# Mutating a minibinder against an Actinomadura acyl carrier protein

The target is an acyl carrier protein from Actinomadura: MQEHTRQRPTSEALRAMVAEIMEIDVGEVTPEASFPTDLGMDSLQKTAVVVAMEQRFGVTLAPEQAAEARSVDDLLRLVGGEV

The starting design is a 94-residue minibinder: MIEALIEILQILEALAKTKDANADILELLKEDIERMVEEERQNPHLTPRERRRRRRAIRDIMRIVPYLMRRTSDPEAREMFQRIKELAAEILRQ

Predicted structure:
Amino acid sequence: MQEHTRQRPTSEALRAMVAEIMEIDVGEVTPEASFPTDLGMDSLQKTAVVVAMEQRFGVTLAPEQAAEARSVDDLLRLVGGEV
Amino acid sequence: MIEALIEILQILEALAKTKDANADILELLKEDIERMVEEERQNPHLTPRERRRRRRAIRDIMRIVPYLMRRTSDPEAREMFQRIKELAAEILRQ
């Protein structure tokens, strides 16, 4: 019954994670919202997001990928783009 | 508060010298703590908004430190991370 892994995050899971770390309503974290400009995410908060990606979903972002991840849509693309 | 921040900074500088696999994250933490120390030296009277922002940053540090502890094999480094957690908790109690 609970045999399937939950390693692949959904947009909803990523939005909830970002909202939790930023301490804002999930409604503010649209998939397209820019982390630095729309949400005001600083480098420390972004690091917390990168750490949570690895801790919660087993996804390791290289420094270049972390720098390119500026929205939930970006995180989804990075996760789904791995072959 | 500034005394605890300075001690956290000193610990982070020492950890950076150990060539831990966490070097990129440690550098970011160090830069943020340095900014907090400089801000307090220039203006020691934080507004409620500034205090809330700093407290949120400290909570983020507390989210990150356990991850760093799991990725380090050096028991001395793990004790240093534990000290950072204690200092951060002290700041949040104030």

The site on the target is mostly helical. Leu44, Thr47, Ala48 and Val51 form a largely nonpolar patch, bordered by Ser43, Gln45 and the stretch from Glu20 to Glu23, and further along by Glu54, Gln55 and Arg56. The binder meets it with helices 2 and 3.

All structures and binding effects described here are computed, not measured. Each candidate is compared with the parent sequence, the best design up to that point. Mutations are always in the binder.

## 1. Arg71Lys

Arg71, on helix 3, forms a salt bridge with the target's Glu54. With Arg71Lys, the binder is predicted to outperform the starting design, and it becomes the parent sequence. Lysine keeps both the positive charge and the salt bridge, so the contacts do not explain the gain.

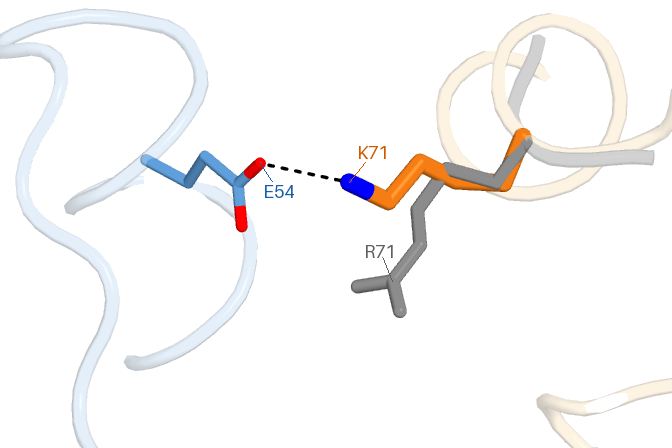
Arg71Lys beside the target's Glu54, with the old side chain gray, the new one orange and target residues blue. These views use one predicted model apiece and draw its polar contacts as dashes; the text goes by what most predictions agree on, which may be fewer bonds.

## 2. Leu28Thr, Asp60Asn and Glu76Arg

Leu28, on helix 2, rests against the target's Ser43, and Asp60, on helix 3, against its Leu44 and Ala48. Glu76, on helix 4, has no lasting target contact. This candidate should bind far more avidly than the parent sequence, and all three mutations are carried forward.

Thr28 reaches the target's Leu44 as well as Ser43, the binder's Ile61 regains its packing on Leu44, and Arg76 stays off the interface. Asn60 keeps the old packing and adds a hydrogen bond to the backbone of target Ile21. A neutral amide plausibly suits this nonpolar spot better than a carboxylate, though no mutation is tested alone.

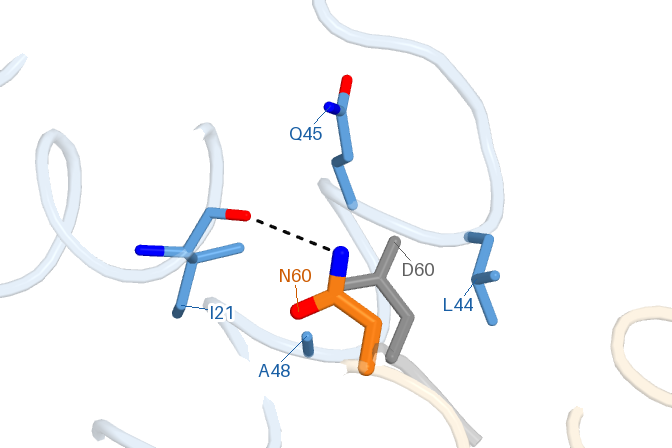
Asp60Asn with the target's Ile21, Leu44, Gln45 and Ala48.

## 3. Thr28Ile, Arg56Gln and Lys71Gln

Thr28 lies against the target's Ser43 and Leu44. On helix 3, the binder's Arg56 leans on target Glu23, and Lys71 pairs with target Glu54. The mutations leave predicted binding essentially unaltered, so the parent sequence stays.

Ile28 packs as threonine does. Gln56 keeps the Glu23 contact and hydrogen-bonds to the target's Gln45 and Met22 backbone, while Gln71 only grazes Glu54. The new bonds may offset the lost salt bridge, or neither may matter much.

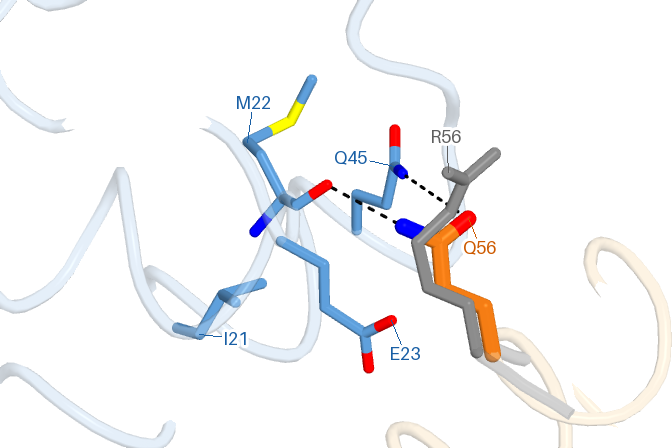
Arg56Gln with the target's Ile21, Met22, Glu23 and Gln45.

## 4. Arg56Phe and Ile64Thr

The binder's Arg56 contacts target Glu23, while Ile64, in the middle of the helix 3 interface, covers the target's Thr47, Ala48 and Val51. My read is a large predicted loss of affinity, and the pair is dropped.

No reliable bound arrangement emerges, so there are no new contacts to interpret. Threonine may be too small and polar for the patch, and phenylalanine may suit the acidic edge poorly.

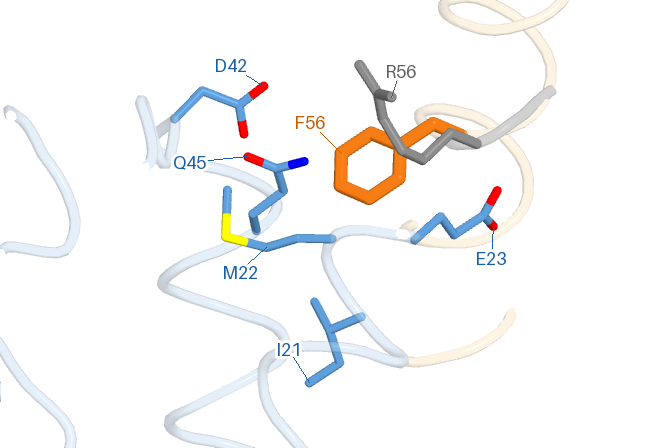
Arg56Phe, laid onto the parent's pose, with the target's Ile21, Met22, Glu23, Asp42 and Gln45.

## 5. Ala57Gln and Arg59Ser

On helix 3, Ala57 just brushes the target's Leu44, and Arg59 forms a salt bridge with its Glu23. The modelled interface is far worse than that of the parent sequence, which is kept.

Gln57 now packs against Leu44, but Ser59 has no consistent partner. Losing the ion pair is a likely cost, although crowding by the glutamine could also contribute.

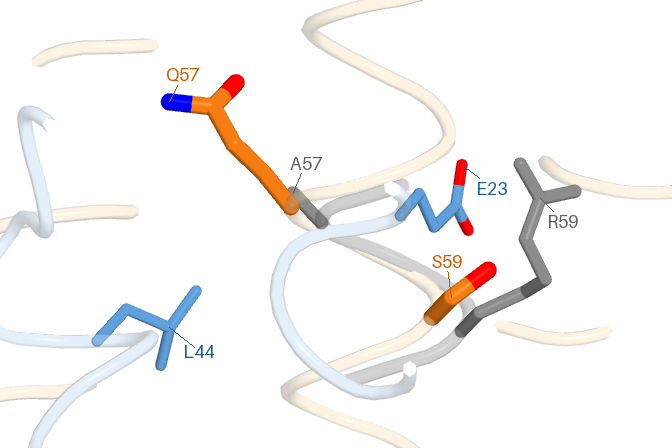
Ala57Gln and Arg59Ser with the target's Glu23 and Leu44.

## 6. Leu29Ile and Ile64Val

Leu29, on helix 2, grazes the target's Leu44, and Ile64 spans its Thr47, Ala48 and Val51. This binder is predicted to underperform the parent sequence and is set aside.

Ile29 remains marginal, while Val64 no longer reaches Val51. The binder's Tyr67 also loses its hydrogen bond to target Glu54 and its packing on Glu54 and Gln55. Removing one carbon at position 64 may loosen this end of the interface, though Leu29Ile could share the blame.

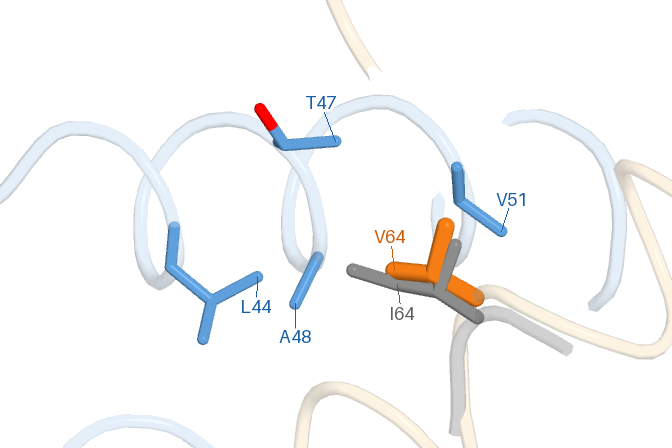
Ile64Val with the target's Leu44, Thr47, Ala48 and Val51.

## 7. Thr28Ile and Arg76Glu

Thr28 contacts the target's Ser43 and Leu44, whereas Arg76 has no regular partner. The candidate should bind about as avidly as the parent sequence, which remains in place.

Ile28 makes the same contacts, and Glu76 makes none that persist. This suggests that candidate 2 owes little to the arginine at 76 or the hydroxyl at 28.

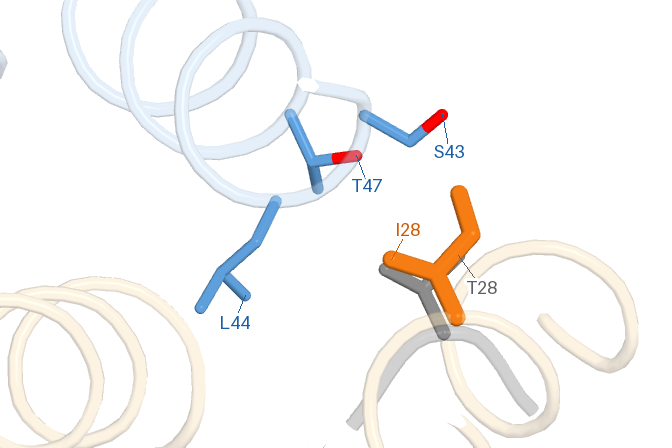
Thr28Ile with the target's Ser43, Leu44 and Thr47.

## 8. Arg63Val

Arg63, on helix 3, forms a salt bridge with the target's Glu20, hydrogen-bonds to that residue's backbone and packs on Ile21. It also sits near a like charge, the target's Arg56. The mutation produces much weaker predicted binding and is discarded.

Val63 only skims the target's Val51 and Gln55, and the binder's Asn60 loses its hydrogen bond to Ile21. This single change shows that position 63 matters in the model. Arginine's reach and charge apparently outweigh any nearby repulsion.

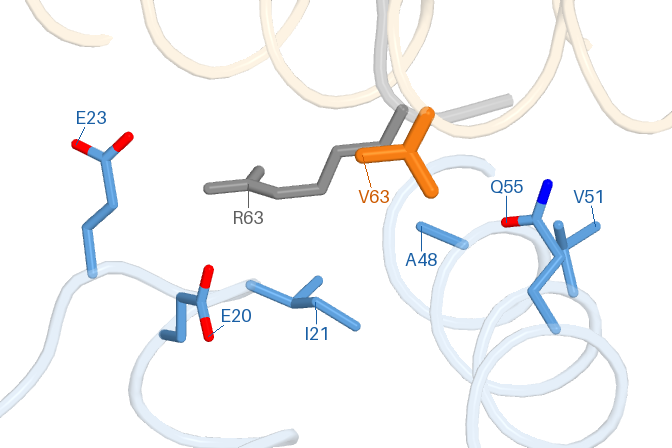
Arg63Val with the target's Glu20, Ile21, Glu23, Ala48, Val51 and Gln55.

## 9. Ala57Leu, Ile61Val and Ile64Thr

Along helix 3, Ala57 grazes the target's Leu44, Ile61 packs against it, and Ile64 covers Thr47, Ala48 and Val51. I read this one as a steep drop in computed affinity, so the parent sequence stands.

The binder has no convincing placement on the target. Ile64Thr, shared with candidate 4, is a natural suspect, but the other two mutations could also spoil the fit around Leu44.

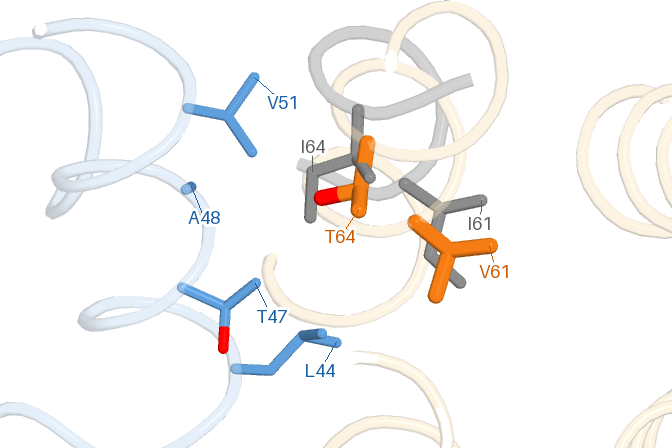
Ile64Thr and Ile61Val with the target's Leu44, Thr47, Ala48 and Val51.

## 10. Thr28Trp, Ile64Gln and Tyr67Val

Thr28 sits on the target's Ser43 and Leu44, and Ile64 on its nonpolar patch. Tyr67, on helix 3, packs against target Val51, Glu54 and Gln55 and hydrogen-bonds to Glu54. The predicted interface is much poorer than the parent's, and nothing is retained.

The bound geometry is too uncertain to analyze. Added bulk at 28, polarity at 64 and the missing ring at 67 could each be responsible.

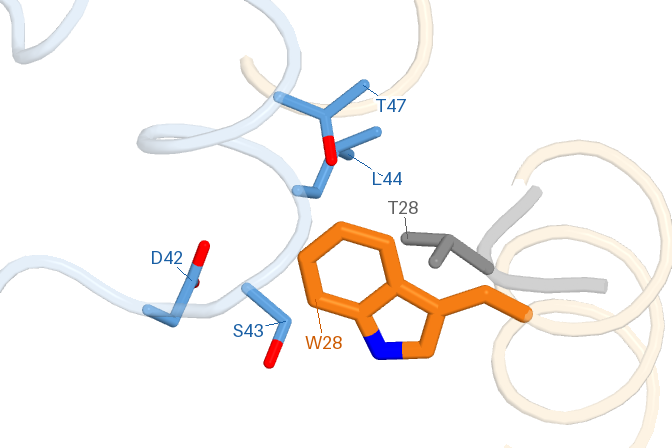
Thr28Trp, laid onto the parent's pose, with the target's Asp42, Ser43, Leu44 and Thr47.

## 11. Ala21Pro and Thr28Val

The binder's Ala21 lies in a loop without lasting target contact, and Thr28 touches the target's Ser43 and Leu44. In the model, this candidate performs much like the parent sequence and does not replace it.

Pro21 stays off the interface, and Val28 preserves both contacts. Threonine, isoleucine and valine all branch at the beta carbon, so shape may count for more than polarity among them.

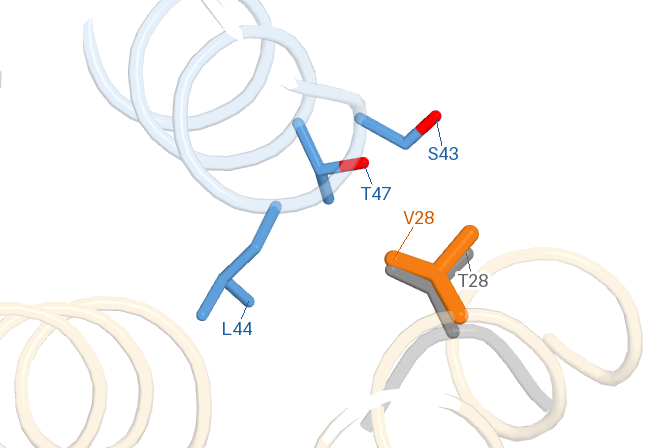
Thr28Val with the target's Ser43, Leu44 and Thr47.

## 12. Thr28Asp, Arg56Met and Arg63Gln

Thr28 packs on the target's Ser43 and Leu44, the binder's Arg56 on target Glu23, and Arg63 engages target Glu20 and Ile21. This binder should hold the target far less avidly than the parent sequence, and it is dropped.

Met56 contacts the target's Met22 and Glu23, but Asp28 only brushes Thr47, and Gln63 makes glancing contacts with no salt bridge. The binder's Asn60 and Tyr67 lose their hydrogen bonds. The resemblance to candidate 8 implicates position 63, though a charge at 28 may add to the cost.

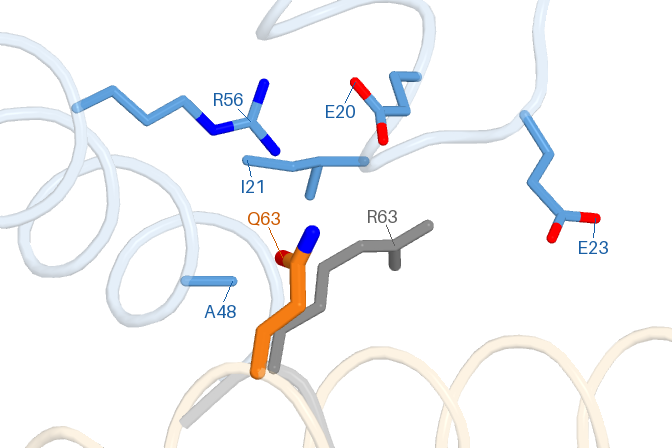
Arg63Gln with the target's Glu20, Ile21, Glu23, Ala48 and Arg56.

## 13. Pro66Asp and Asp74Val

Pro66, within helix 3, grazes the target's Gln55, and Asp74 sits in a loop with no regular target contact. Together the mutations yield tighter predicted binding, and this becomes the parent sequence.

Neither new side chain gains a contact, but the binder's Ile64 now packs on target Leu44. Proline lacks the backbone NH needed for helical hydrogen bonding, so replacing it may let helix 3 seat better. An effect of Val74 cannot be excluded.

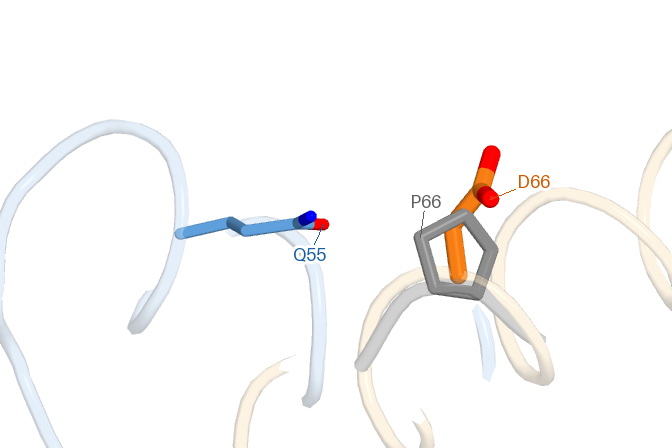
Pro66Asp beside the target's Gln55.

## 14. Ile64Glu

Ile64 now rests on the target's Leu44, Thr47 and Ala48. My reading of Ile64Glu is a severe loss of predicted affinity, and isoleucine stays.

No dependable complex is found, and here one mutation is responsible. Burying a carboxylate against nonpolar side chains probably strips it of water without offering a compensating partner.

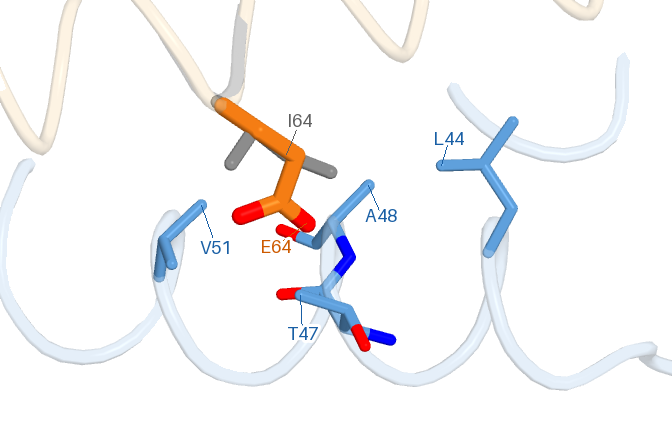
Ile64Glu, laid onto the parent's pose, with the target's Leu44, Thr47, Ala48 and Val51.

## 15. Ile25Phe, Ile61Asn and Ile64Met

Ile25, on helix 2, contacts the target's Thr47. Ile61 contacts its Leu44, and Ile64 its Leu44, Thr47 and Ala48. The computed interface falls far below the parent's, so the mutations are rejected.

The binder's placement is again uncertain. Altering the shape or polarity of three packing residues probably disrupts the nonpolar face, but their effects cannot be separated.

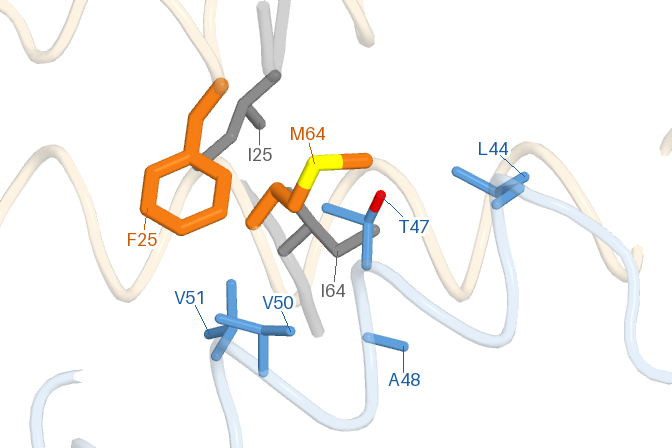
Ile64Met and Ile25Phe with the target's Leu44, Thr47, Ala48, Val50 and Val51.

## 16. Asp32Leu, Ala57Arg and Asn60Ser

Asp32, on helix 2, packs on the target's Leu44, which Ala57 only skims. Asn60 contacts target Leu44 and Ala48 and hydrogen-bonds to the Ile21 backbone. The candidate is predicted to underperform the parent sequence badly and is not kept.

All three new residues pack on Leu44, and Arg57 gains a salt bridge with target Asp42. However, Ser60 loses the hydrogen bond and the Ala48 contact, and the binder's Thr28 loses Leu44. Serine may be too short, or arginine may crowd the interface.

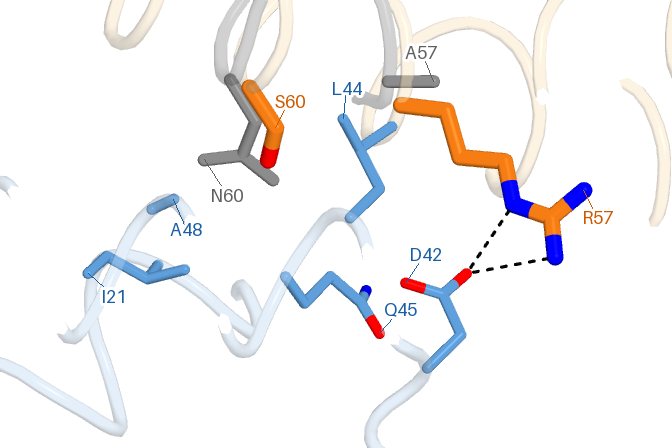
Asn60Ser and Ala57Arg with the target's Ile21, Asp42, Leu44, Gln45 and Ala48.

## 17. Leu29Phe and Ile61Leu

Leu29 lightly touches the target's Leu44, and Ile61 packs against it. This binder should bind much less avidly than the parent sequence, which is retained.

Phe29 now packs on Leu44, but Leu61 has no stable target contact. The binder's Thr28 and Ile64 also lose Leu44, with Ile64 picking up target Val51. The ring may displace its neighbors, or leucine's different branching may spoil the fit.

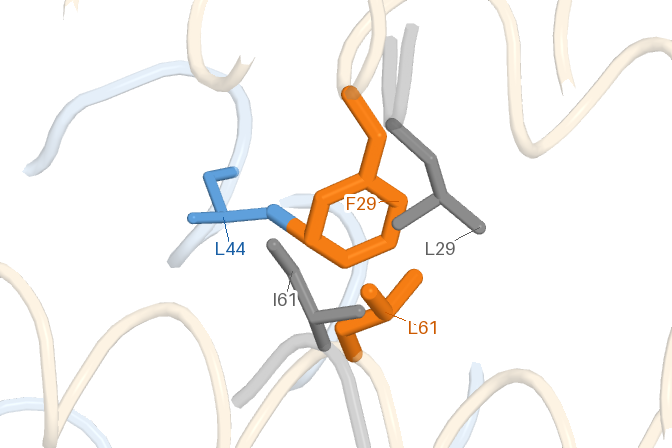
Leu29Phe and Ile61Leu around the target's Leu44.

## The resulting design

The best design overall is candidate 13: MIEALIEILQILEALAKTKDANADILETLKEDIERMVEEERQNPHLTPRERRRRRRAIRNIMRIVDYLMRKTSVPRAREMFQRIKELAAEILRQ

It carries Leu28Thr, Asp60Asn, Pro66Asp, Arg71Lys, Asp74Val and Glu76Arg. Its interface is modelled with confidence, and it is predicted to bind far better than the starting design.

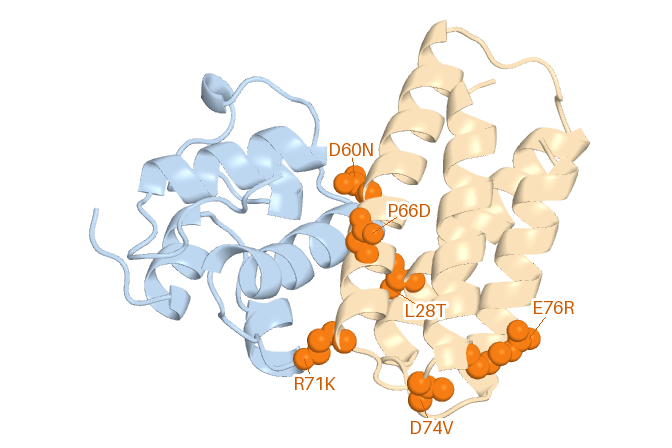
The final complex, with the target pale blue, the binder pale orange and side chains that differ from the start as orange spheres.

## What this target wants from a binder

The predictions favor a closely fitted, largely nonpolar face over the target's Leu44, Thr47 and Ala48, supplied by the binder's Ile25, Ile61 and Ile64. Every candidate that replaces Ile64 fares worse, although only glutamate is tested alone. Position 28 accepts threonine, valine or isoleucine. At position 60, the favored residue is asparagine, which packs while hydrogen-bonding to the target's Ile21 backbone.

Around this center, the predictions favor positive side chains facing the target's glutamates. The evidence is strongest for Arg63 against Glu20 and suggestive for Arg59 against Glu23. Lysine is preferred to arginine at 71, against Glu54, though that salt bridge may be dispensable. Tyr67 extends the interface over target Val51, Glu54 and Gln55, and helix 3 may do better without proline at 66.

The predictions argue against charge at binder position 64 and against giving up Arg63. Extra bulk at 29 or 57 also warrants caution: in the combinations tried, new contacts with the target's Leu44 do not make up for those lost elsewhere.